The target, a bacterial nucleotidyltransferase domain-containing protein: MPVRSLTSAVLRWPAREEVLACARRWARALGRRDPVVEEVWCVGSCARGDWGVGSDLDVVVIVGQAPPSPVERRARYEPEGVPVPADLWVYTREEWERLARRSPHVTRRWEAEKLDLLSEGASPTPGRD

The starting design, a 63-residue minibinder: SLKPFKYMIHILRYYEIGDREMFEKSYKEFKENRKKFYKYAKSQGLEKEFLEIEKLLDELAAQ

The site centred on the target's strand residues Trp89 and Tyr91, with Val106 and Trp110 extending the hydrophobic surface. The target also offered an acidic patch (Asp56, Asp58, Asp87), a helix bearing Pro70, Val71 and Arg74, and a basic pair, Arg98 and Arg102. The binder met this surface with its first two helices and the loop between them. All structures and changes in binding described here were computed, and none was measured.

Introducing D19L into the binder lowered its predicted affinity sharply. In the starting design, the first incumbent, loop residue Asp19 hydrogen-bonded to the target's Tyr91 and rested against Leu99. Leucine is similar in shape but cannot form that bond, which may be why the candidate had no reliable placement on the target.

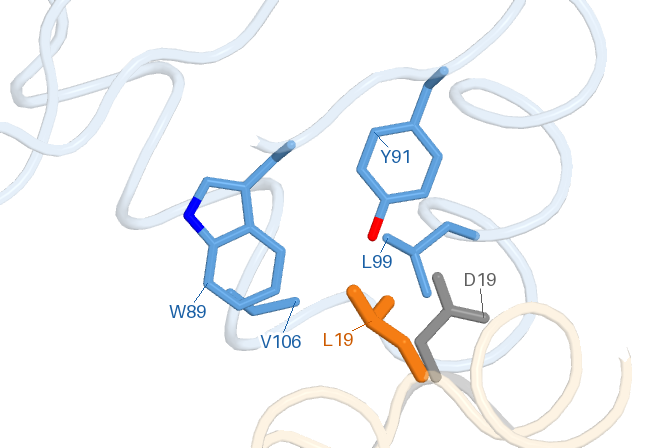
D19L laid onto the earlier design's pose, with the old side chain gray, the new one orange, and target residues Trp89, Tyr91, Leu99 and Val106 blue. These views use one predicted model apiece and draw its polar contacts as dashes; the discussion ignores those that don't recur across predictions.

For the candidate combining K6E and M22Q, modelled binding was far weaker than the incumbent's. The binder's Lys6 had formed a salt bridge with target Glu78, and its Met22 had packed against target Tyr91. No dependable complex emerged. Either facing Glu78 with a like charge or making a hydrophobic contact polar could have been responsible.

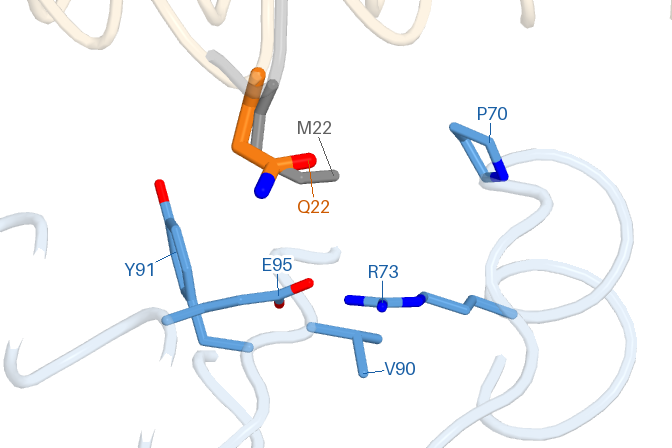
M22Q beside target residues Pro70, Arg73, Tyr91 and Glu95.

With K6W, I17L and S26W on the binder, predicted affinity fell steeply. These changes removed the charge that paired with target Glu78, reshaped the side chain lying against target Trp89, Val106 and Trp110, and put a large ring where serine had met target Pro70. The pose was uncertain, and the blame could not be divided.

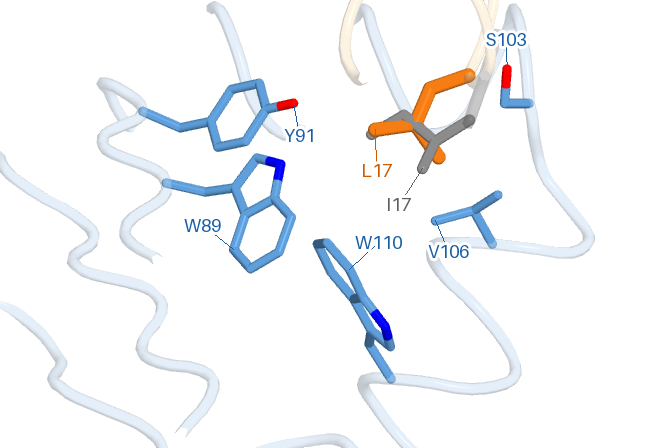
I17L among target residues Trp89, Val106 and Trp110.

What R13A produced was much weaker predicted binding. From the binder's first helix, Arg13 had bridged to the target's Asp58 and Asp87 while lying against Trp89. Alanine has neither the charge nor the reach for this, a likely reason that no convincing bound arrangement was found.

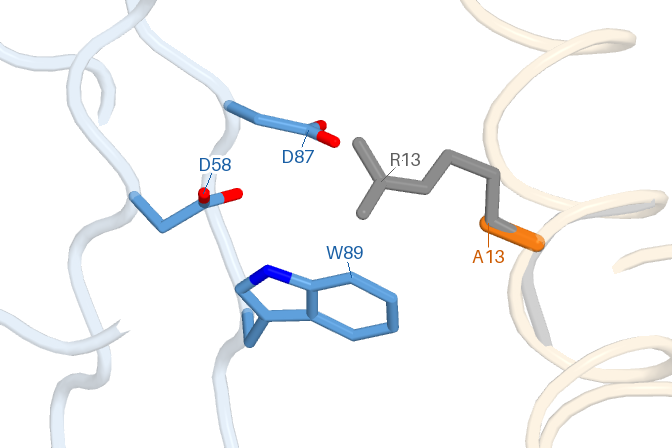
R13A laid onto the earlier pose, with target Asp58, Asp87 and Trp89.

Modelling Y7Q together with D19I suggested far poorer binding. The binder gave up an aromatic ring that had touched the target's Pro70, Val71 and Arg74, along with the carboxylate that had bonded to Tyr91. The candidate could not be placed with confidence, and either loss might have been enough.

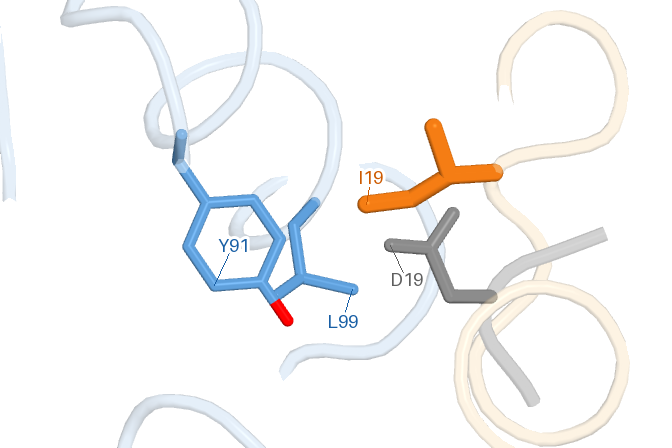
D19I next to target Tyr91 and Leu99.

The S26Y candidate's affinity was estimated to be far lower than the incumbent's. Ser26, on the binder's second helix, had sat against target Pro70. Where a side chain that small already makes contact, a ring probably has no room, although there was no trustworthy pose in which to confirm a clash.

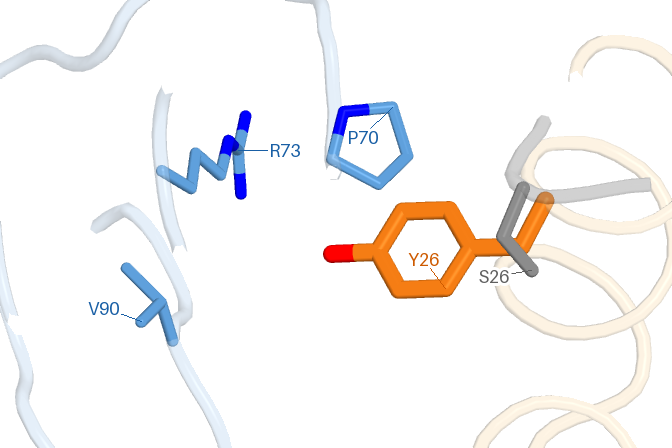
S26Y near target Pro70, Arg73 and Val90.

Introducing M22R greatly reduced the computed affinity. The binder's methionine had offered a flexible, nonpolar surface to target Tyr91. Arginine left the pose unresolved, perhaps because a long, charged side chain is costly to fit into a packed position and shield from water.

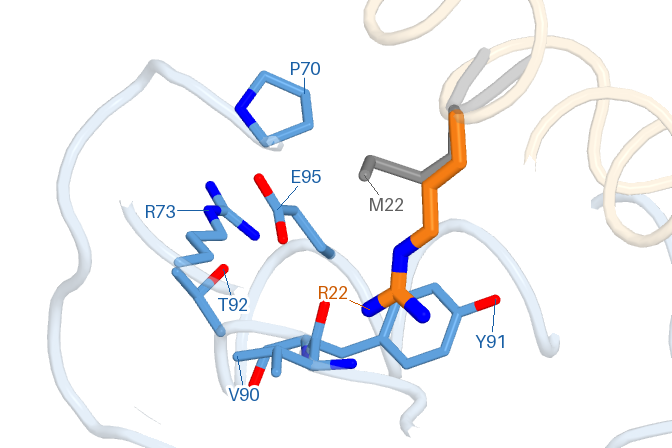
M22R overlaid on the earlier pose, with target Pro70, Arg73, Tyr91 and Glu95.

Next came S26Y, E29Q and F37K together, and predicted binding was much weaker than the incumbent's. The binder's Glu29 had hydrogen-bonded to target Ser69 and the backbone of Val71, whereas its Phe37 only grazed Val71. No clear pose resulted. Since S26Y had been very damaging alone, this candidate said little about the other two changes.

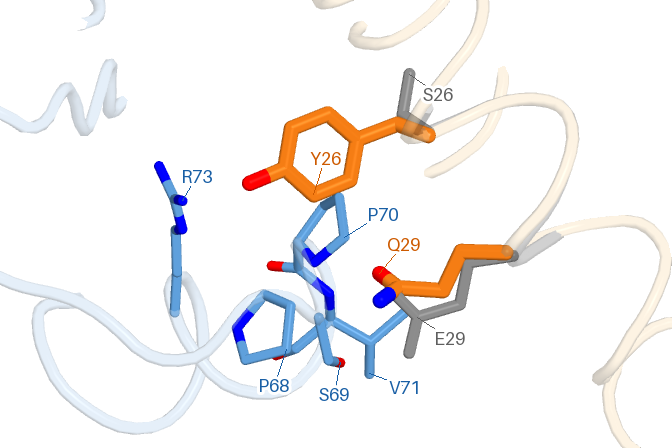
E29Q and S26Y laid onto the earlier pose, around target Ser69, Pro70 and Val71.

With Y14F and I17W in place, expected affinity dropped far below the incumbent's. Both original binder residues had leaned on target Trp89, and the new ones could not be reliably located. Fitting tryptophan into an isoleucine's space seemed a greater disturbance than removing a hydroxyl, but the changes were not separated.

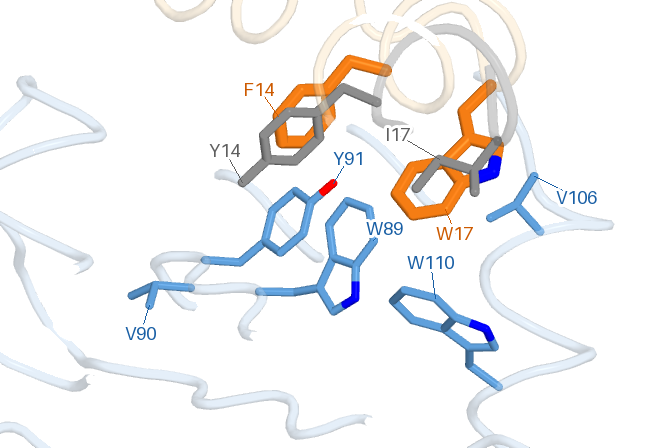
I17W and Y14F with target Trp89, Tyr91, Val106 and Trp110.

I9R produced tighter predicted binding. The binder's Ile9 had made no steady contact, whereas Arg9 formed salt bridges with the target's Asp56 and Asp87. Elsewhere, binder Tyr7 lost its contact with target Pro70, and binder His10 its hydrogen bond to Asp87. Bringing a long, positive side chain to the acidic patch apparently outweighed those losses. This candidate became the incumbent.

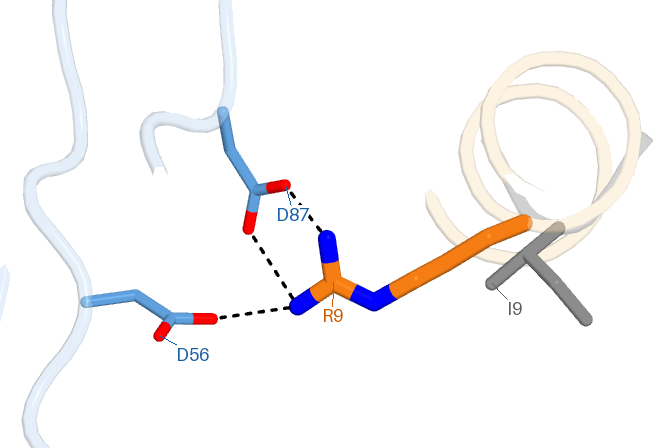
I9R with target Asp56 and Asp87.

Modelling I17T on that new background suggested much poorer binding. Threonine keeps isoleucine's branched shape but is shorter and carries a hydroxyl, so it presumably covered the target's hydrophobic Val106 and Trp110 less well. Its own contacts could not be established.

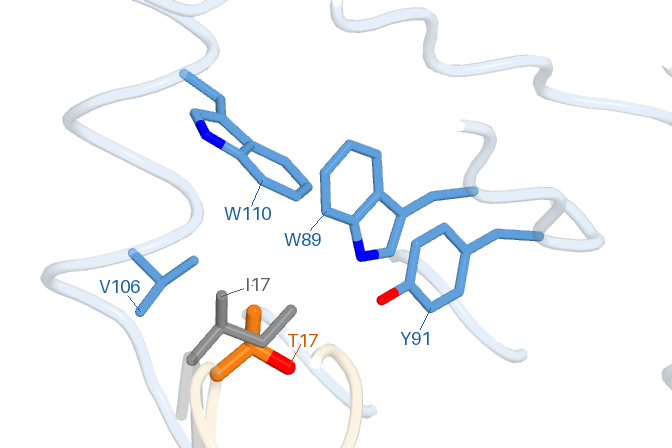
I17T beside target Trp89, Tyr91, Val106 and Trp110.

The affinity of the candidate carrying Y7F and R13K was estimated to be higher than the incumbent's. The binder's Phe7 touched target Pro70 as well as Val71 and Arg74. Its Lys13 held on to target Asp87 and Trp89 but lacked arginine's bridge to Asp58. Binder Lys6 gained a hydrogen bond to the backbone of target Ala86, while Arg9 lost its salt bridges. These mixed shifts did not readily explain the gain. Both changes joined I9R in the new incumbent.

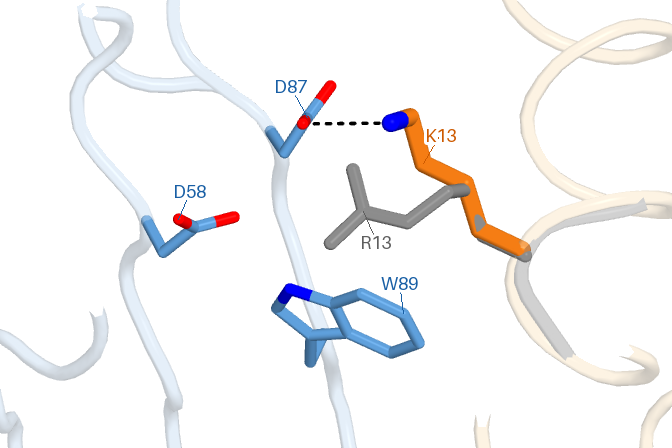
R13K with target Asp58, Asp87 and Trp89.

Introducing K13R, a reversal, kept predicted affinity about the same, and the incumbent retained lysine. Arginine recovered the bridge to target Asp58, a reminder that an added contact need not bring an advantage. Because either basic residue served here, Y7F was the likelier source of the preceding gain.

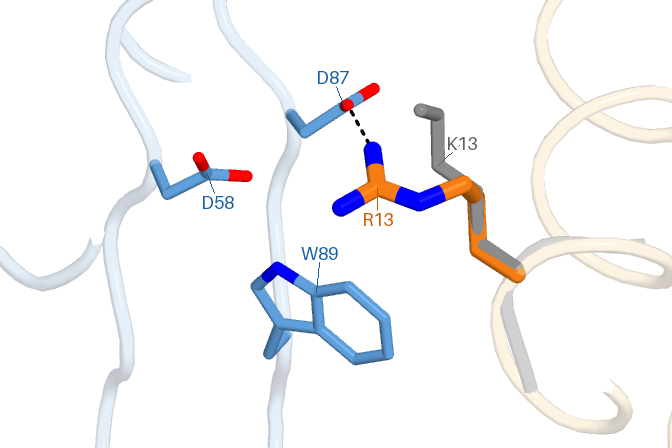
K13R with target Asp58, Asp87 and Trp89.

For K13I paired with E29D, computed binding was far weaker than the incumbent's. The binder's Ile13 still touched target Trp89 but could not bridge to Asp87, and its Ile17 slipped off Trp89. Binder Asp29 preserved the hydrogen bonds to target Ser69 and Val71. The missing charge at position 13 was thus the more plausible cause, in keeping with R13A, even though binder Arg9 regained Asp87. A cost from E29D could not be excluded.

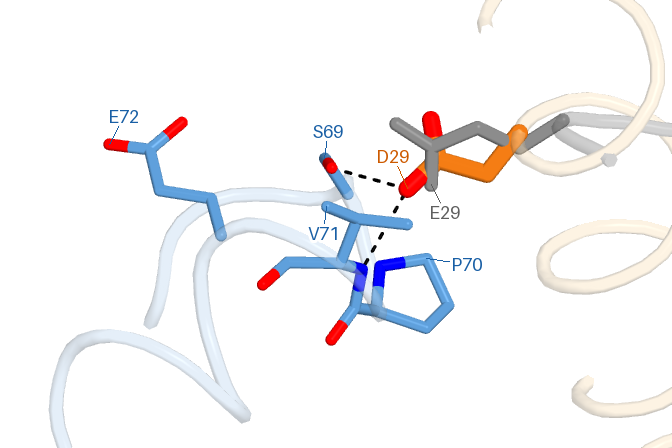
E29D beside target Ser69, Pro70, Val71 and Glu72.

With F7T, H10M and K13R on the binder, predicted affinity increased. Thr7 exchanged aromatic packing for a hydrogen bond to target Arg74. Met10 lay against target Asp87 and Trp89, giving up histidine's contact with Arg74 and its bond to the Leu88 backbone. Arg13 again reached target Asp58, binder Arg9 recovered its bridges to Asp56 and Asp87, and binder Lys6 no longer held its charge close to that of Arg74.

The first helix may therefore have matched the target's charges better as a whole, though no single change could be credited. All three were carried forward in the new incumbent, alongside Arg9.

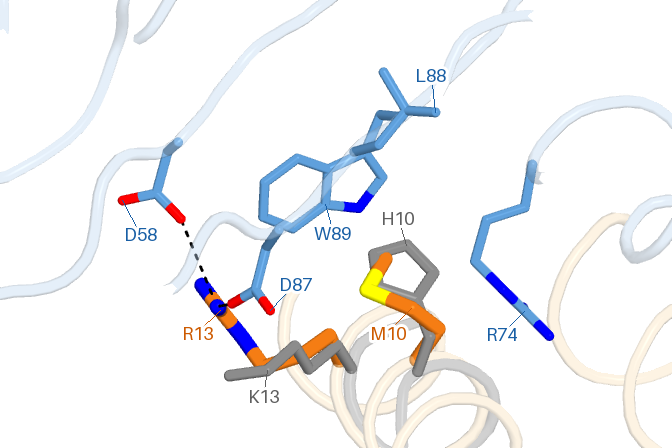
H10M and K13R with target Asp58, Arg74, Asp87, Leu88 and Trp89.

What L2S and R9Q produced was weaker modelled binding. Binder position 2 had no lasting contact with the target as either residue. Neutral Gln9 lost arginine's bridges to target Asp56 and Asp87 and made nothing steady in their place, which probably explained the decline and agreed with the earlier result for I9R.

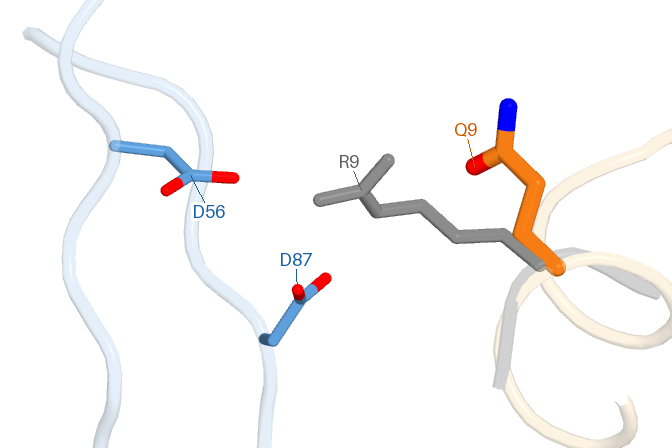
R9Q with target Asp56 and Asp87.

Calculations on I17K suggested far poorer binding. The binder's Ile17 had packed against target Val106 and Trp110, while lysine touched Trp89 and Trp110 and left Val106. The disturbance extended along the helix: binder Met10 moved from target Asp87 to Pro70, Val71 and Arg74, and binder Lys6 and Thr7 lost their hydrogen bonds. A charge on this hydrophobic patch seemed to unsettle the helix's fit.

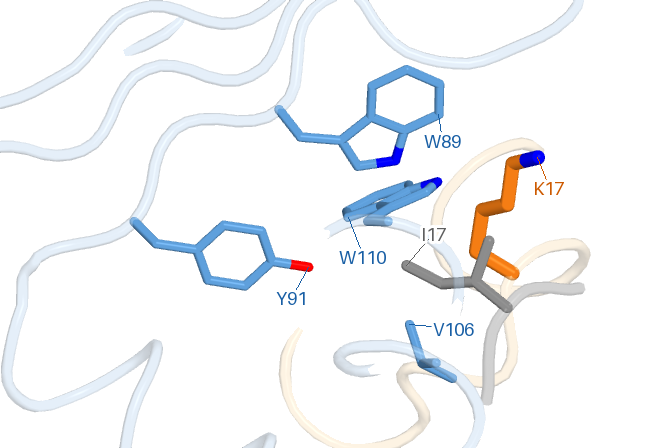
I17K among target Trp89, Tyr91, Val106 and Trp110.

The affinity of the R9K and E21K candidate was estimated to be lower than the incumbent's. The binder's Lys9 maintained the bridges to target Asp56 and Asp87. Its Glu21, however, had paired with target Arg98 and Arg102, and Lys21 instead placed a positive charge beside Arg98. That reversal was the likelier cause, although it was not tested alone.

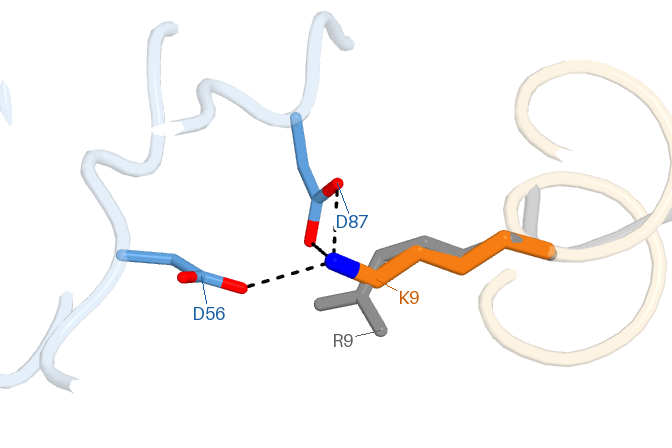
R9K with target Asp56 and Asp87.

Introducing I17T, D19T and K25M lowered predicted affinity greatly, and the incumbent stood. No credible pose was obtained. I17T had already been harmful alone, and D19T removed the carboxylate that bonded to target Tyr91. Any benefit from removing the charge of binder Lys25, which lay against target Pro70 and close to Arg73, could not be discerned.

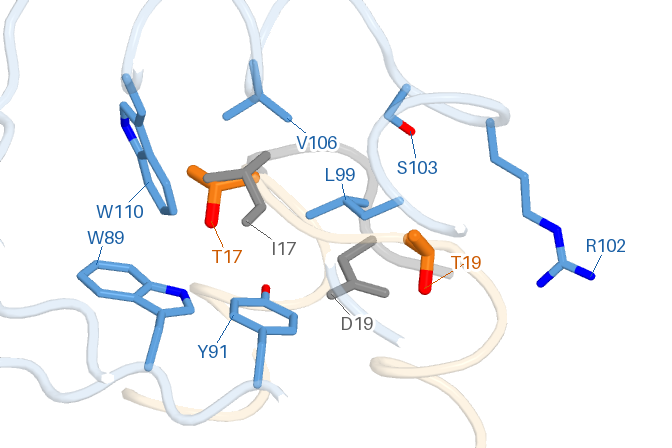
I17T and D19T laid onto the earlier pose, with target Tyr91, Leu99, Val106 and Trp110.

The best design overall differed from the start by Y7T, I9R and H10M, and was predicted to bind far better. Its sequence was: SLKPFKTMRMILRYYEIGDREMFEKSYKEFKENRKKFYKYAKSQGLEKEFLEIEKLLDELAAQ

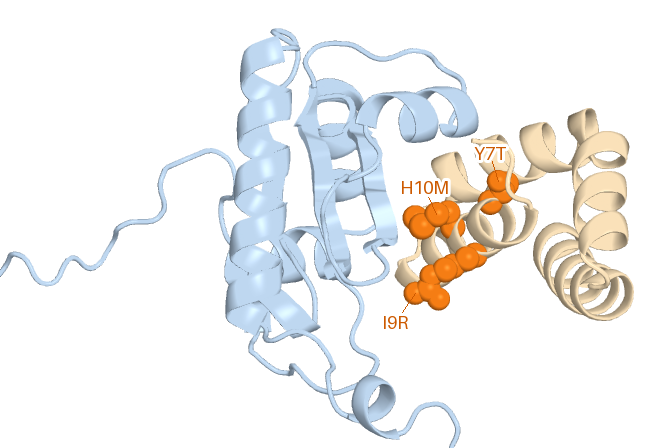
The whole final complex, with the target pale blue, the binder pale orange, and side chains that differ from the start as orange spheres.

Taken together, the predictions favored a binder whose first helix presented long, positive side chains at positions 9 and 13 to the target's Asp56, Asp58 and Asp87. Arginine served at both, and lysine did about as well at 13. They also favored isoleucine at 17 against target Val106 and Trp110, since every candidate that replaced it fared much worse. In the best design, binder Met10 and Tyr14 covered target Trp89, Thr7 bonded to target Arg74, and Lys6 paired with target Glu78, although none of these was tested singly.

Beyond that helix, the favored binder kept Asp19 to hydrogen-bond with target Tyr91, and a nonpolar Met22 and small Ser26 against target Pro70. With less direct support, it kept acidic residues at 21, for target Arg98 and Arg102, and at 29, for target Ser69 and the Val71 backbone. The predictions argued against removing the charge at binder positions 9 or 13, placing a polar or charged residue at 17, making 19 hydrophobic, adding bulk at 26, or putting a positive charge at 22 and probably at 21.